The target is a thiol-disulfide isomerase/thioredoxin from Oxalobacteraceae.

Target sequence: MPVLIIDNENRPQLAQILAEDGWVVACLCAAWCGSCREYQTSFTALAHRHPDTRFVWIDIEDQADLMDDLDVDNFPTLLIQRGQIVTFLGPVELDLRLAERIFLAQHTKNPAELAADAFSTAERRKWQSNGNLVLRLQNSASKMSAE

Starting nanobody (VHH) sequence: QVQLVESGGGLVQAGGSLRLSCAASGRTDSLKAMGWFRQAQGKEREFVATINLELGATYYTNSVKGRFTISRDDATNTVYLQMNSLKPEDTAIYYCAASEDFLIGGRTDPDRYDYWGQGTQVTVSS

Modelled complex:
Amino acid sequence: MPVLIIDNENRPQLAQILAEDGWVVACLCAAWCGSCREYQTSFTALAHRHPDTRFVWIDIEDQADLMDDLDVDNFPTLLIQRGQIVTFLGPVELDLRLAERIFLAQHTKNPAELAADAFSTAERRKWQSNGNLVLRLQNSASKMSAE
Amino acid sequence: QVQLVESGGGLVQAGGSLRLSCAASGRTDSLKAMGWFRQAQGKEREFVATINLELGATYYTNSVKGRFTISRDDATNTVYLQMNSLKPEDTAIYYCAASEDFLIGGRTDPDRYDYWGQGTQVTVSS
């Protein structure tokens, strides 16, 4: 599948994939980051290798209303979810093999294992409340649909 | 053991609103999700809405999106279903359900829910 570059018109597509308990791999980046631009080609190649997973690109400044309070110190940062569960959130170097190993380590787990891991440490618990695209998308949609 | 008690059902005119409540008691710390199913006469029980009790994520069947809102009060272990713009097609017995699973890949399947209330009737007149 092609990489989905998140904008204000296609957020519902991302939200639906997550609502169906699909796998999403997001690269969090910024337009001013030269390393991110170099990484984008590798990220696209990774997406083609894993067609059962939706790969998305999020410019956190362009999507500031969605991502504004997420503390991302380094770019690129990888965010991996299955449905409502964040399975990984952290910086990656420009290393496609590392990103793929991280993804495959999560993707091979069953739902019970993913849930157990999601709450196994303080850091992973923070991923669920702070980095969760399901919650961020639901909160954003609620604000837009206010009477 | 978990007990679920629904309240708030009744008769309402089309276009009206009702708020259902489901109070959970017992060993509620084991619950990961709570939600609502409904069963109209002659039909199978169908999914309406669910909320994840640890994350707060909500899910709705398509026919109720924008009209129904599920919410929770952690202090009282109570989940609510606010039903607005009610239609005659919403007429059913509404059941509260709870699961000890996060329901990845199964939230609409009644068999994935471990505990059920007795149901409360909602009737929407035209």
């Amino acid at each position: 599948m092609p990489v989905l570059i998140i904008d204000n018109e296609n957020r519902p597509q991302l939200a639906q994939i997550l609502a169906e308990d699909g796998w999403v791999v997001a690269c969090l980046c910024a337009a001013w980051c030269g390393s991110c631009r170099e990484y984008q080609t590798s990220f696209t190649a990774l997406a083609h290798r894993h067609p059962d997973t939706r790969f998305v690109w999020i410019d956190i400044e362009d999507q500031a209303d969605l991502m504004d309070d997420l503390d991302v110190d380094n770019f690129p940062t990888l965010l991996i979810q299955r449905g409502q569960i964040v399975t990984f959130l952290g910086p990656v170097e420009l290393d496609l093999r590392l990103a793929e190993r991280i993804f495959l380590a999560q993707h091979t787990k069953n739902p019970a294992e993913l849930a157990a891991d999601a709450f196994s440490t303080a850091e992973r618990r923070k991923w669920q409340s702070n980095g969760n695209l399901v919650l961020r998308l639901q909160n954003s949609a609620s604000k837009m649909s206010a009477e | 053991q978990v007990q679920l008690v629904e309240s708030g059902g009744g008769l309402v005119q089309a276009g009206g609103s009702l708020r259902l409540s489901c109070a959970a008691s017992g060993r509620t710390d084991s619950l990961k999700a709570m939600g609502w199913f409904r069963q109209a006469q002659g039909k199978e029980r169908e999914f309406v809405a669910t909320i994840n009790l640890e994350l707060g994520a909500t899910y709705y069947t398509n026919s109720v999106k924008g009209r129904f809102t599920i919410s929770r009060d952690d202090a009282t272990n109570t989940v609510y279903l606010q039903m607005n713009s009610l239609k005659p097609e919403d007429t059913a017995i509404y059941y509260c359900a709870a699961s000890e699973d996060f329901l990845i890949g199964g939230r609409t399947d009644p068999d994935r829910y471990d505990y059920w209330g007795q149901g409360t009737q909602v009737t929407v007149s035209s």

All structures and outcomes described here are computed predictions, not laboratory measurements.

## Candidate 1: G56N

The replacement G56N, in the binder's CDR2 (numbered sequentially along the chain), makes predicted affinity fall sharply. The original glycine only brushes target L135 and Q138, and the variant cannot be placed on the target with confidence. Glycine has no side chain and allows unusual backbone angles, so the loop may depend on its small size or flexibility. The starting design remains the current lead.

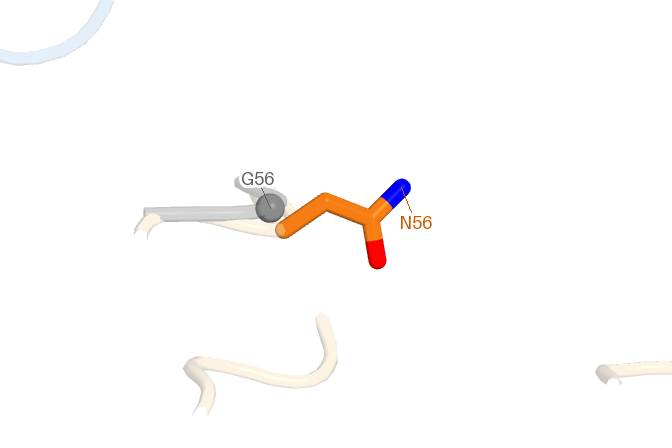
Close-up of G56N, with the old residue gray and the new one orange; target residues, otherwise blue, are too distant to be drawn. Dashes in these pictures mark polar contacts in a single prediction; the text follows the consensus of the predictions, so the two can differ.

## Candidate 2: R107T

With R107T in CDR3, predicted affinity falls steeply. In the current lead, the arginine forms a salt bridge with target D21 and a hydrogen bond to the backbone of target A19. No reliable binding arrangement emerges for the variant. Threonine is short and uncharged, so it probably cannot supply either the reach or the attraction to aspartate.

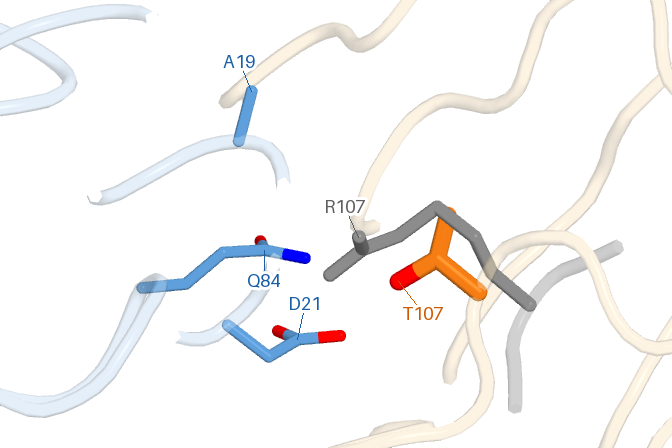
R107T beside target A19, D21 and Q84.

## Candidate 3: E54M and T58Q

Two CDR2 replacements come together, E54M and T58Q, and predicted affinity rises. The glutamate hardly meets target F119, whereas methionine packs against it, a suitable pairing of a flexible nonpolar chain with an aromatic ring. Position 58 keeps its backbone hydrogen bond to target Q138. Nearby, binder A57 and Y59 settle against target Q84, and Y59 also hydrogen-bonds to it.

The new packing is a plausible cause, but neither replacement is tested alone, so neither can take the credit. Both are carried forward in the current lead.

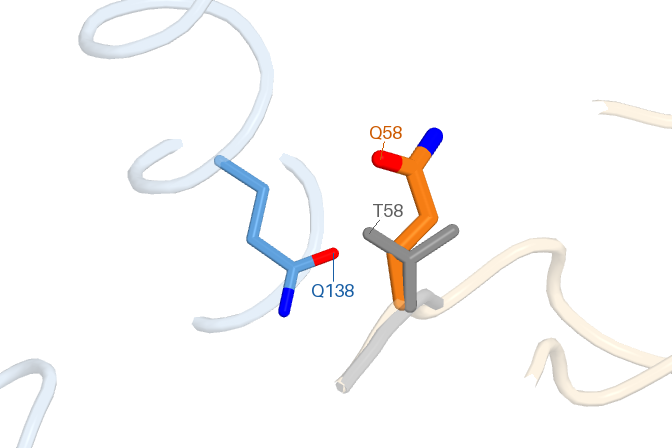
T58Q shown with target Q138.

## Candidate 4: Y59N

Predicted affinity falls when CDR2 takes Y59N. The tyrosine rests against target A19 and Q84 and hydrogen-bonds to Q84. Asparagine keeps a bond to Q84 and adds one to the A19 backbone, but gives up the packing.

Elsewhere, binder K65 gains a hydrogen bond to target Q16, binder N52 trades packing for a hydrogen bond at target Q84, and binder F102 loses its contacts with Q84. The added polar contacts apparently do not repay these losses, and the replacement is dropped.

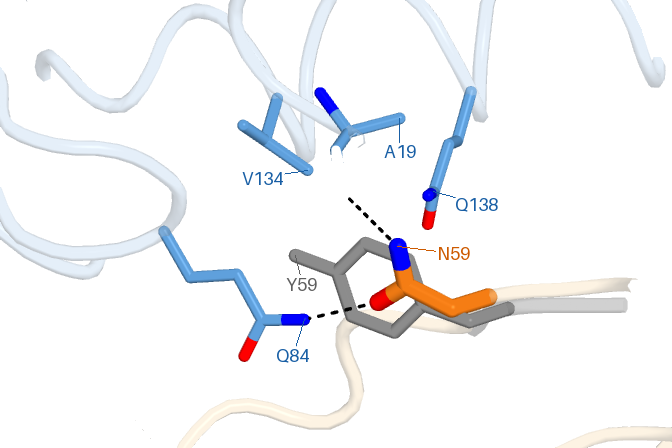
Y59N among target A19, Q84, V134 and Q138.

## Candidate 5: Y59F

At the same position, Y59F brings a rise in predicted affinity. Phenylalanine is tyrosine without the hydroxyl, so the hydrogen bond to target Q84 disappears while the ring still lies against target A19 and Q84. Together with the asparagine result, this suggests that the ring is the useful part. A hydroxyl must shed water to enter an interface, and its new bond may not cover that cost. Y59F joins E54M and T58Q in the current lead.

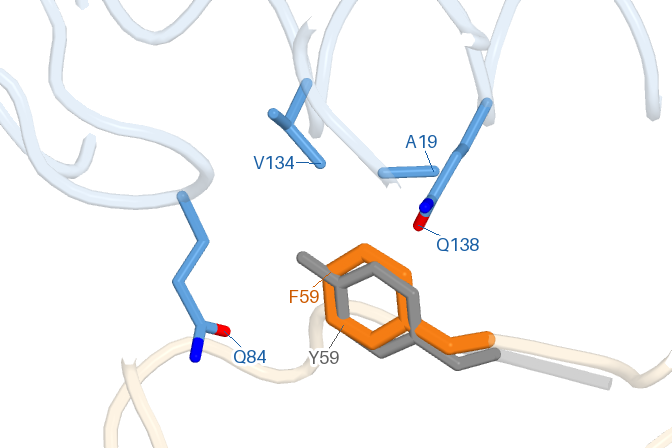
Y59F with target A19, Q84, V134 and Q138.

## Candidate 6: L55K

Placing L55K in CDR2 causes a large fall in predicted affinity. The leucine nestles among target Q84, F119 and Q128, while the lysine variant has no trustworthy placement. A likely reason is that a charged group is costly to bury in a site suited to a hydrocarbon side chain. Leucine stays.

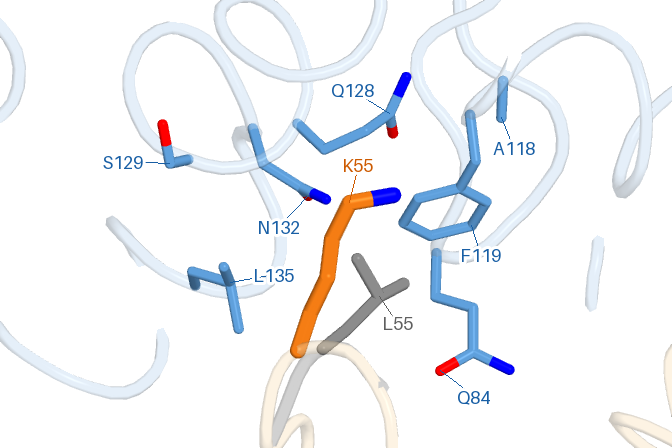
L55K laid onto the earlier design's pose, near target residues including Q84, F119, Q128 and L135.

## Candidate 7: L55F and Q58H

This candidate pairs L55F with Q58H in CDR2, and predicted affinity falls far below that of the current lead. Phenylalanine retains leucine's target partners and also reaches I85 and L135. Histidine keeps the backbone hydrogen bond to target Q138 and adds further bonding and packing there.

Binder N52 and F59 gain contacts too, but binder F102 in CDR3 loses its packing against target Q84 and I85. The larger ring at 55 may compete with F102 for that surface, although the two replacements cannot be separated. Neither is kept, despite the added contacts.

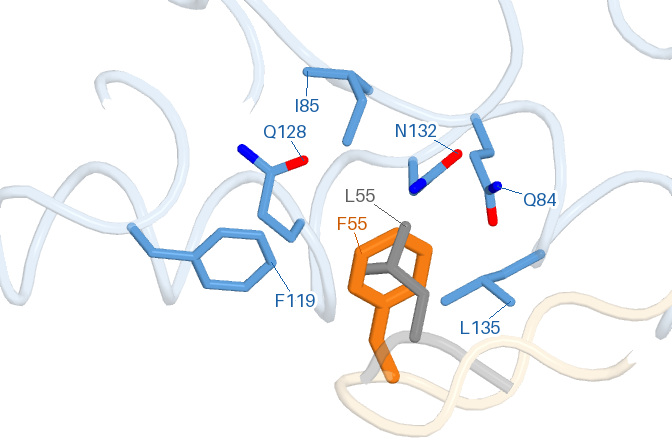
L55F surrounded by target Q84, I85, F119, Q128, N132 and L135.

## Candidate 8: L55I and G105A

Combining L55I in CDR2 with G105A in CDR3 makes predicted affinity fall steeply. Isoleucine, which branches closer to the backbone than leucine, still meets target Q84 and F119 but exchanges Q128 for L135. Alanine loses the backbone hydrogen bond that glycine makes to target D21, and neighboring binder I104 comes away from target R82. Either of these chemically modest changes could disturb a close fit, and both are discarded.

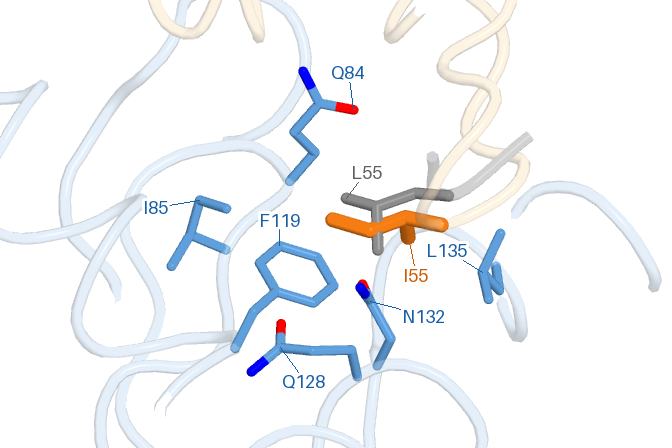
L55I near target residues including Q84, F119, Q128 and L135.

## Candidate 9: I104K and G106L

CDR3 receives I104K and G106L, with a large fall in predicted affinity. In the current lead, the isoleucine lies against target R82, I85 and P111, while the glycine only grazes target D21. The variant yields no dependable complex. Lysine would bring a positive charge near R82, and leucine could restrict a glycine-rich stretch of the loop, but the share of each is unknown. The current lead is unchanged.

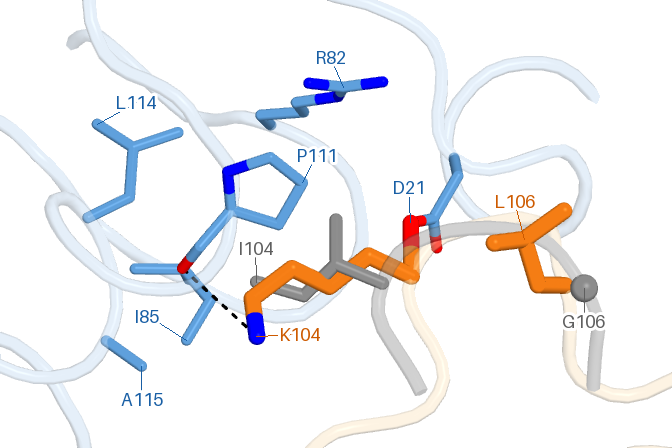
I104K and G106L with target residues including D21, R82, I85 and P111.

## Candidate 10: G105I

Predicted affinity falls sharply with G105I alone in CDR3. The isoleucine finds target P111, but the backbone hydrogen bond to target D21 is gone. Binder I104 also loses target R82, and binder A57 loses target Q84. The D21 and R82 losses echo the candidate containing G105A, suggesting that a side chain here shifts the loop out of position. Glycine is retained.

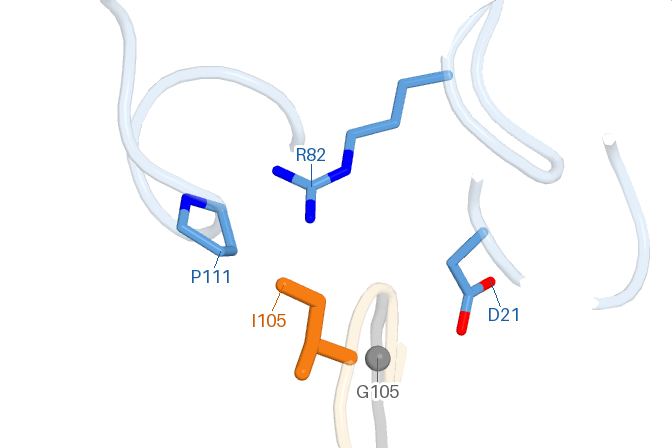
G105I alongside target D21, R82 and P111.

## Candidate 11: L55Y

The CDR2 replacement L55Y produces a steep fall in predicted affinity. Leucine's fit among target Q84, F119 and Q128 gives way to a complex too uncertain to interpret. Tyrosine may be too bulky or too polar for this spot. The lysine, phenylalanine and isoleucine candidates also point toward a preference for leucine's particular shape, though the latter two carry a second replacement. L55 remains.

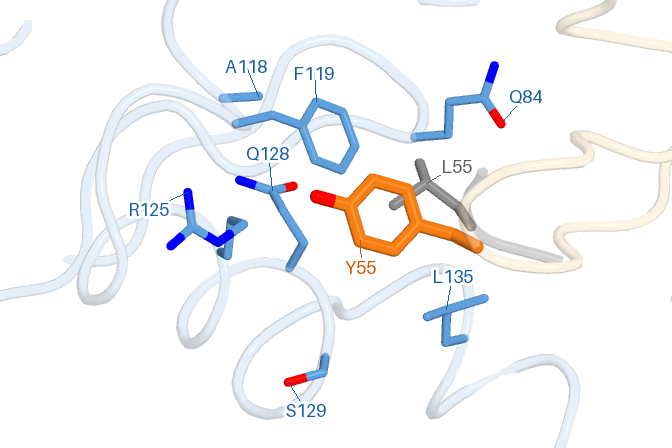
L55Y superimposed on the earlier design's pose, with target residues including Q84, F119, R125 and Q128.

## Candidate 12: Q58T and R107Y

Here Q58T restores the starting CDR2 residue while R107Y changes CDR3, and predicted affinity falls. Threonine keeps the backbone hydrogen bond to target Q138 and bonds further with that residue. Tyrosine preserves the bond to the target A19 backbone and packs against A19, but cannot form the salt bridge with target D21.

At target Q84, binder N52 gains a hydrogen bond and binder F102 loses packing. The missing charge is a reasonable suspect, though this pair does not isolate it. Neither replacement is adopted.

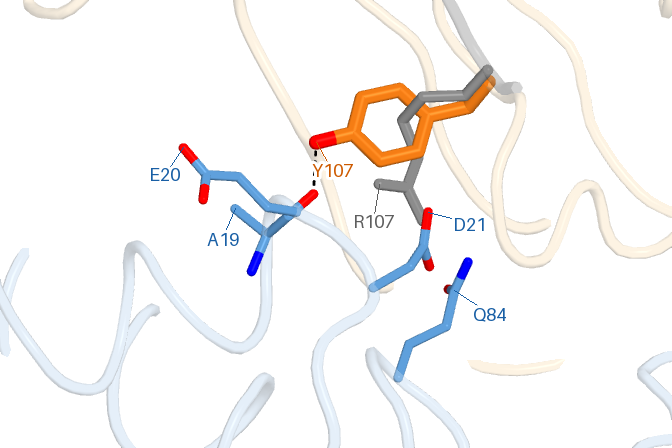
R107Y next to target A19, E20, D21 and Q84.

## Candidate 13: R107I

With R107I in CDR3, the fall in predicted affinity is large. Isoleucine only skims target A19 and Q84, offering neither arginine's hydrogen bond to the A19 backbone nor its salt bridge to target D21. Binder N52 and F59 gain contacts, while binder A57 loses its hold on Q84. Like threonine, isoleucine is short and branched near the backbone, which seems a poor match here. Arginine stays.

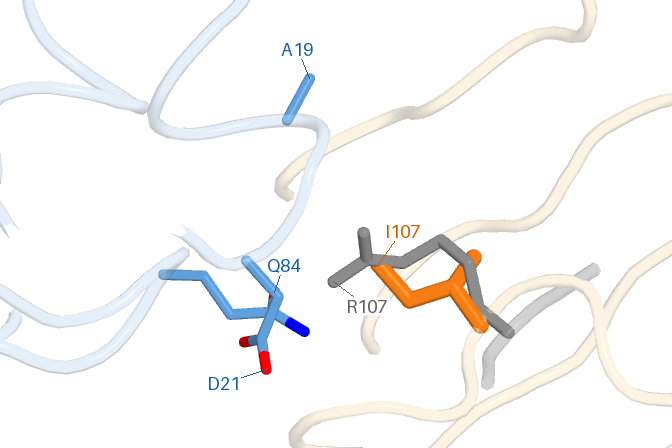
R107I with target A19, D21 and Q84.

## Candidate 14: G56Y

Introducing G56Y into CDR2 makes predicted affinity fall sharply. Glycine sits at the edge of contact with target L135 and Q138, and the much larger tyrosine still only grazes L135. The contacts do not explain this result. As with G56N, the cost may lie in the loop's own conformation, and the replacement is set aside.

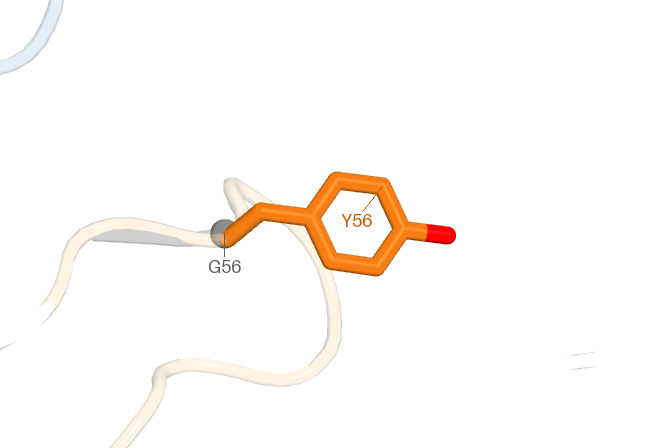
G56Y, with no target residue near enough to be drawn.

## Candidate 15: R107Q

A large fall in predicted affinity follows R107Q in CDR3. Glutamine maintains the hydrogen bond to the target A19 backbone, but the salt bridge to target D21 disappears, as does binder G105's backbone bond to D21. Around target Q84, binder N52 and L103 gain hydrogen bonds while A57 and F102 lose packing. Bonding to A19 therefore appears insufficient to stand in for arginine, and the current lead holds.

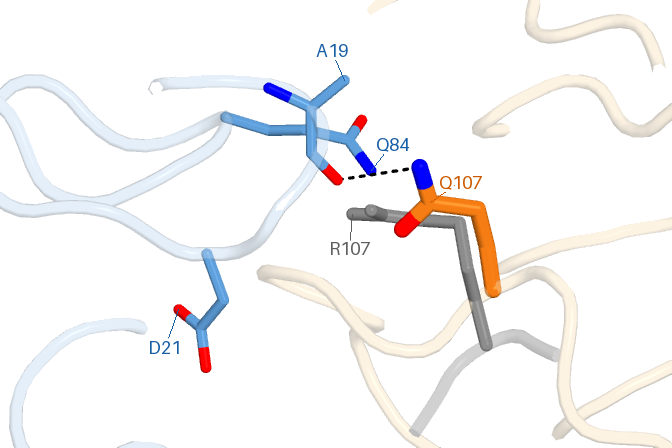
R107Q beside target A19, D21 and Q84.

## Candidate 16: R107M

When CDR3 takes R107M, predicted affinity falls. Methionine makes only glancing contact with target A19, D21 and Q84, in place of arginine's hydrogen bond and salt bridge. Binder N52 gains a hydrogen bond to Q84, and binder A57 loses its packing there.

The penalty is smaller than with threonine, isoleucine or glutamine, a difference the contacts do not clearly explain. Still, every substitute tried at 107 lacks the positive charge, and every such candidate fares worse. Arginine is kept.

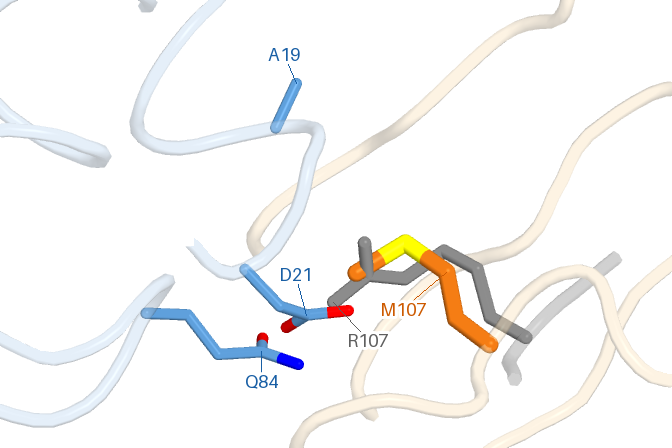
R107M near target A19, D21 and Q84.

## Candidate 17: G56F and F59R

G56F and F59R are made together in CDR2, and predicted affinity falls steeply. In the current lead, the glycine lies just beside target L135 and Q138, and the phenylalanine covers target A19 and Q84. The variant cannot be positioned reliably. Earlier candidates suggest a cost both for replacing this glycine and for removing the ring at 59, so either may contribute. Neither is carried forward.

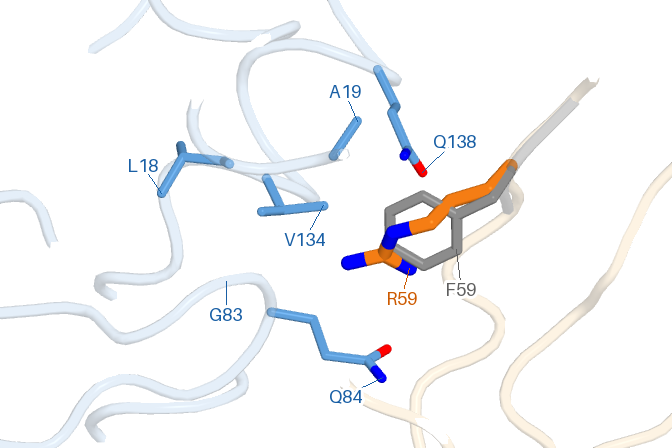
F59R laid onto the earlier design's pose, with target residues including A19, Q84, V134 and Q138.

## The resulting design

The best design overall is candidate 5, carrying E54M, T58Q and Y59F. Its predicted affinity rises far above that of the starting nanobody, and its interface is modelled with confidence.

Final sequence: QVQLVESGGGLVQAGGSLRLSCAASGRTDSLKAMGWFRQAQGKEREFVATINLMLGAQFYTNSVKGRFTISRDDATNTVYLQMNSLKPEDTAIYYCAASEDFLIGGRTDPDRYDYWGQGTQVTVSS

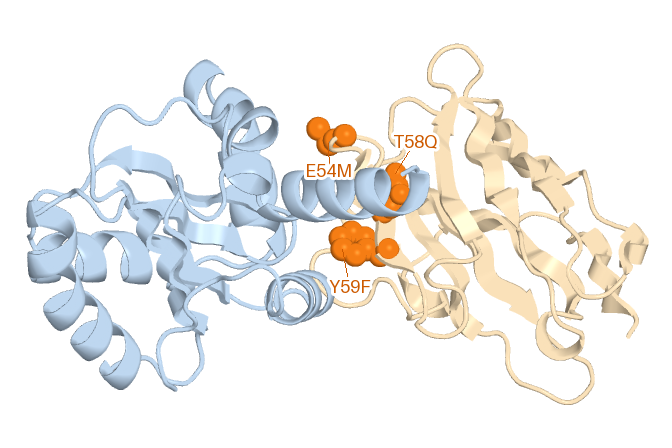
The whole final complex, with the target pale blue, the binder pale orange and the side chains that differ from the start as orange spheres.

## What this target wants from a binder

The predictions favor close, largely nonpolar packing around the target's loop residue Q84 and helical F119. In the binder's CDR2, that means leucine at 55 and an aromatic ring at 59, preferably phenylalanine, with N52 and A57 also resting against target Q84. Binder M54, against target F119, and Q58, with its backbone hydrogen bond to target Q138, are favored as a pair.

In CDR3, the modelled interface uses aromatic F102 against target Q84, I85, A115 and F119, although no replacement tests that position, and nonpolar I104 against target R82, I85 and P111. Target D21 appears to be the polar anchor, best served by glycine at binder position 105 for a backbone hydrogen bond and a long, positive arginine at 107, which also reaches the target A19 backbone.

The predictions disfavor side chains at binder positions 56 and 105, neutral residues at 107, loss of the ring at 59, and charge or extra bulk at 55. L55I, I104K and G106L also warrant caution, though each appears only in a pair. Above all, the predictions favor preserving the existing packing and the D21 anchor over adding contacts at their expense.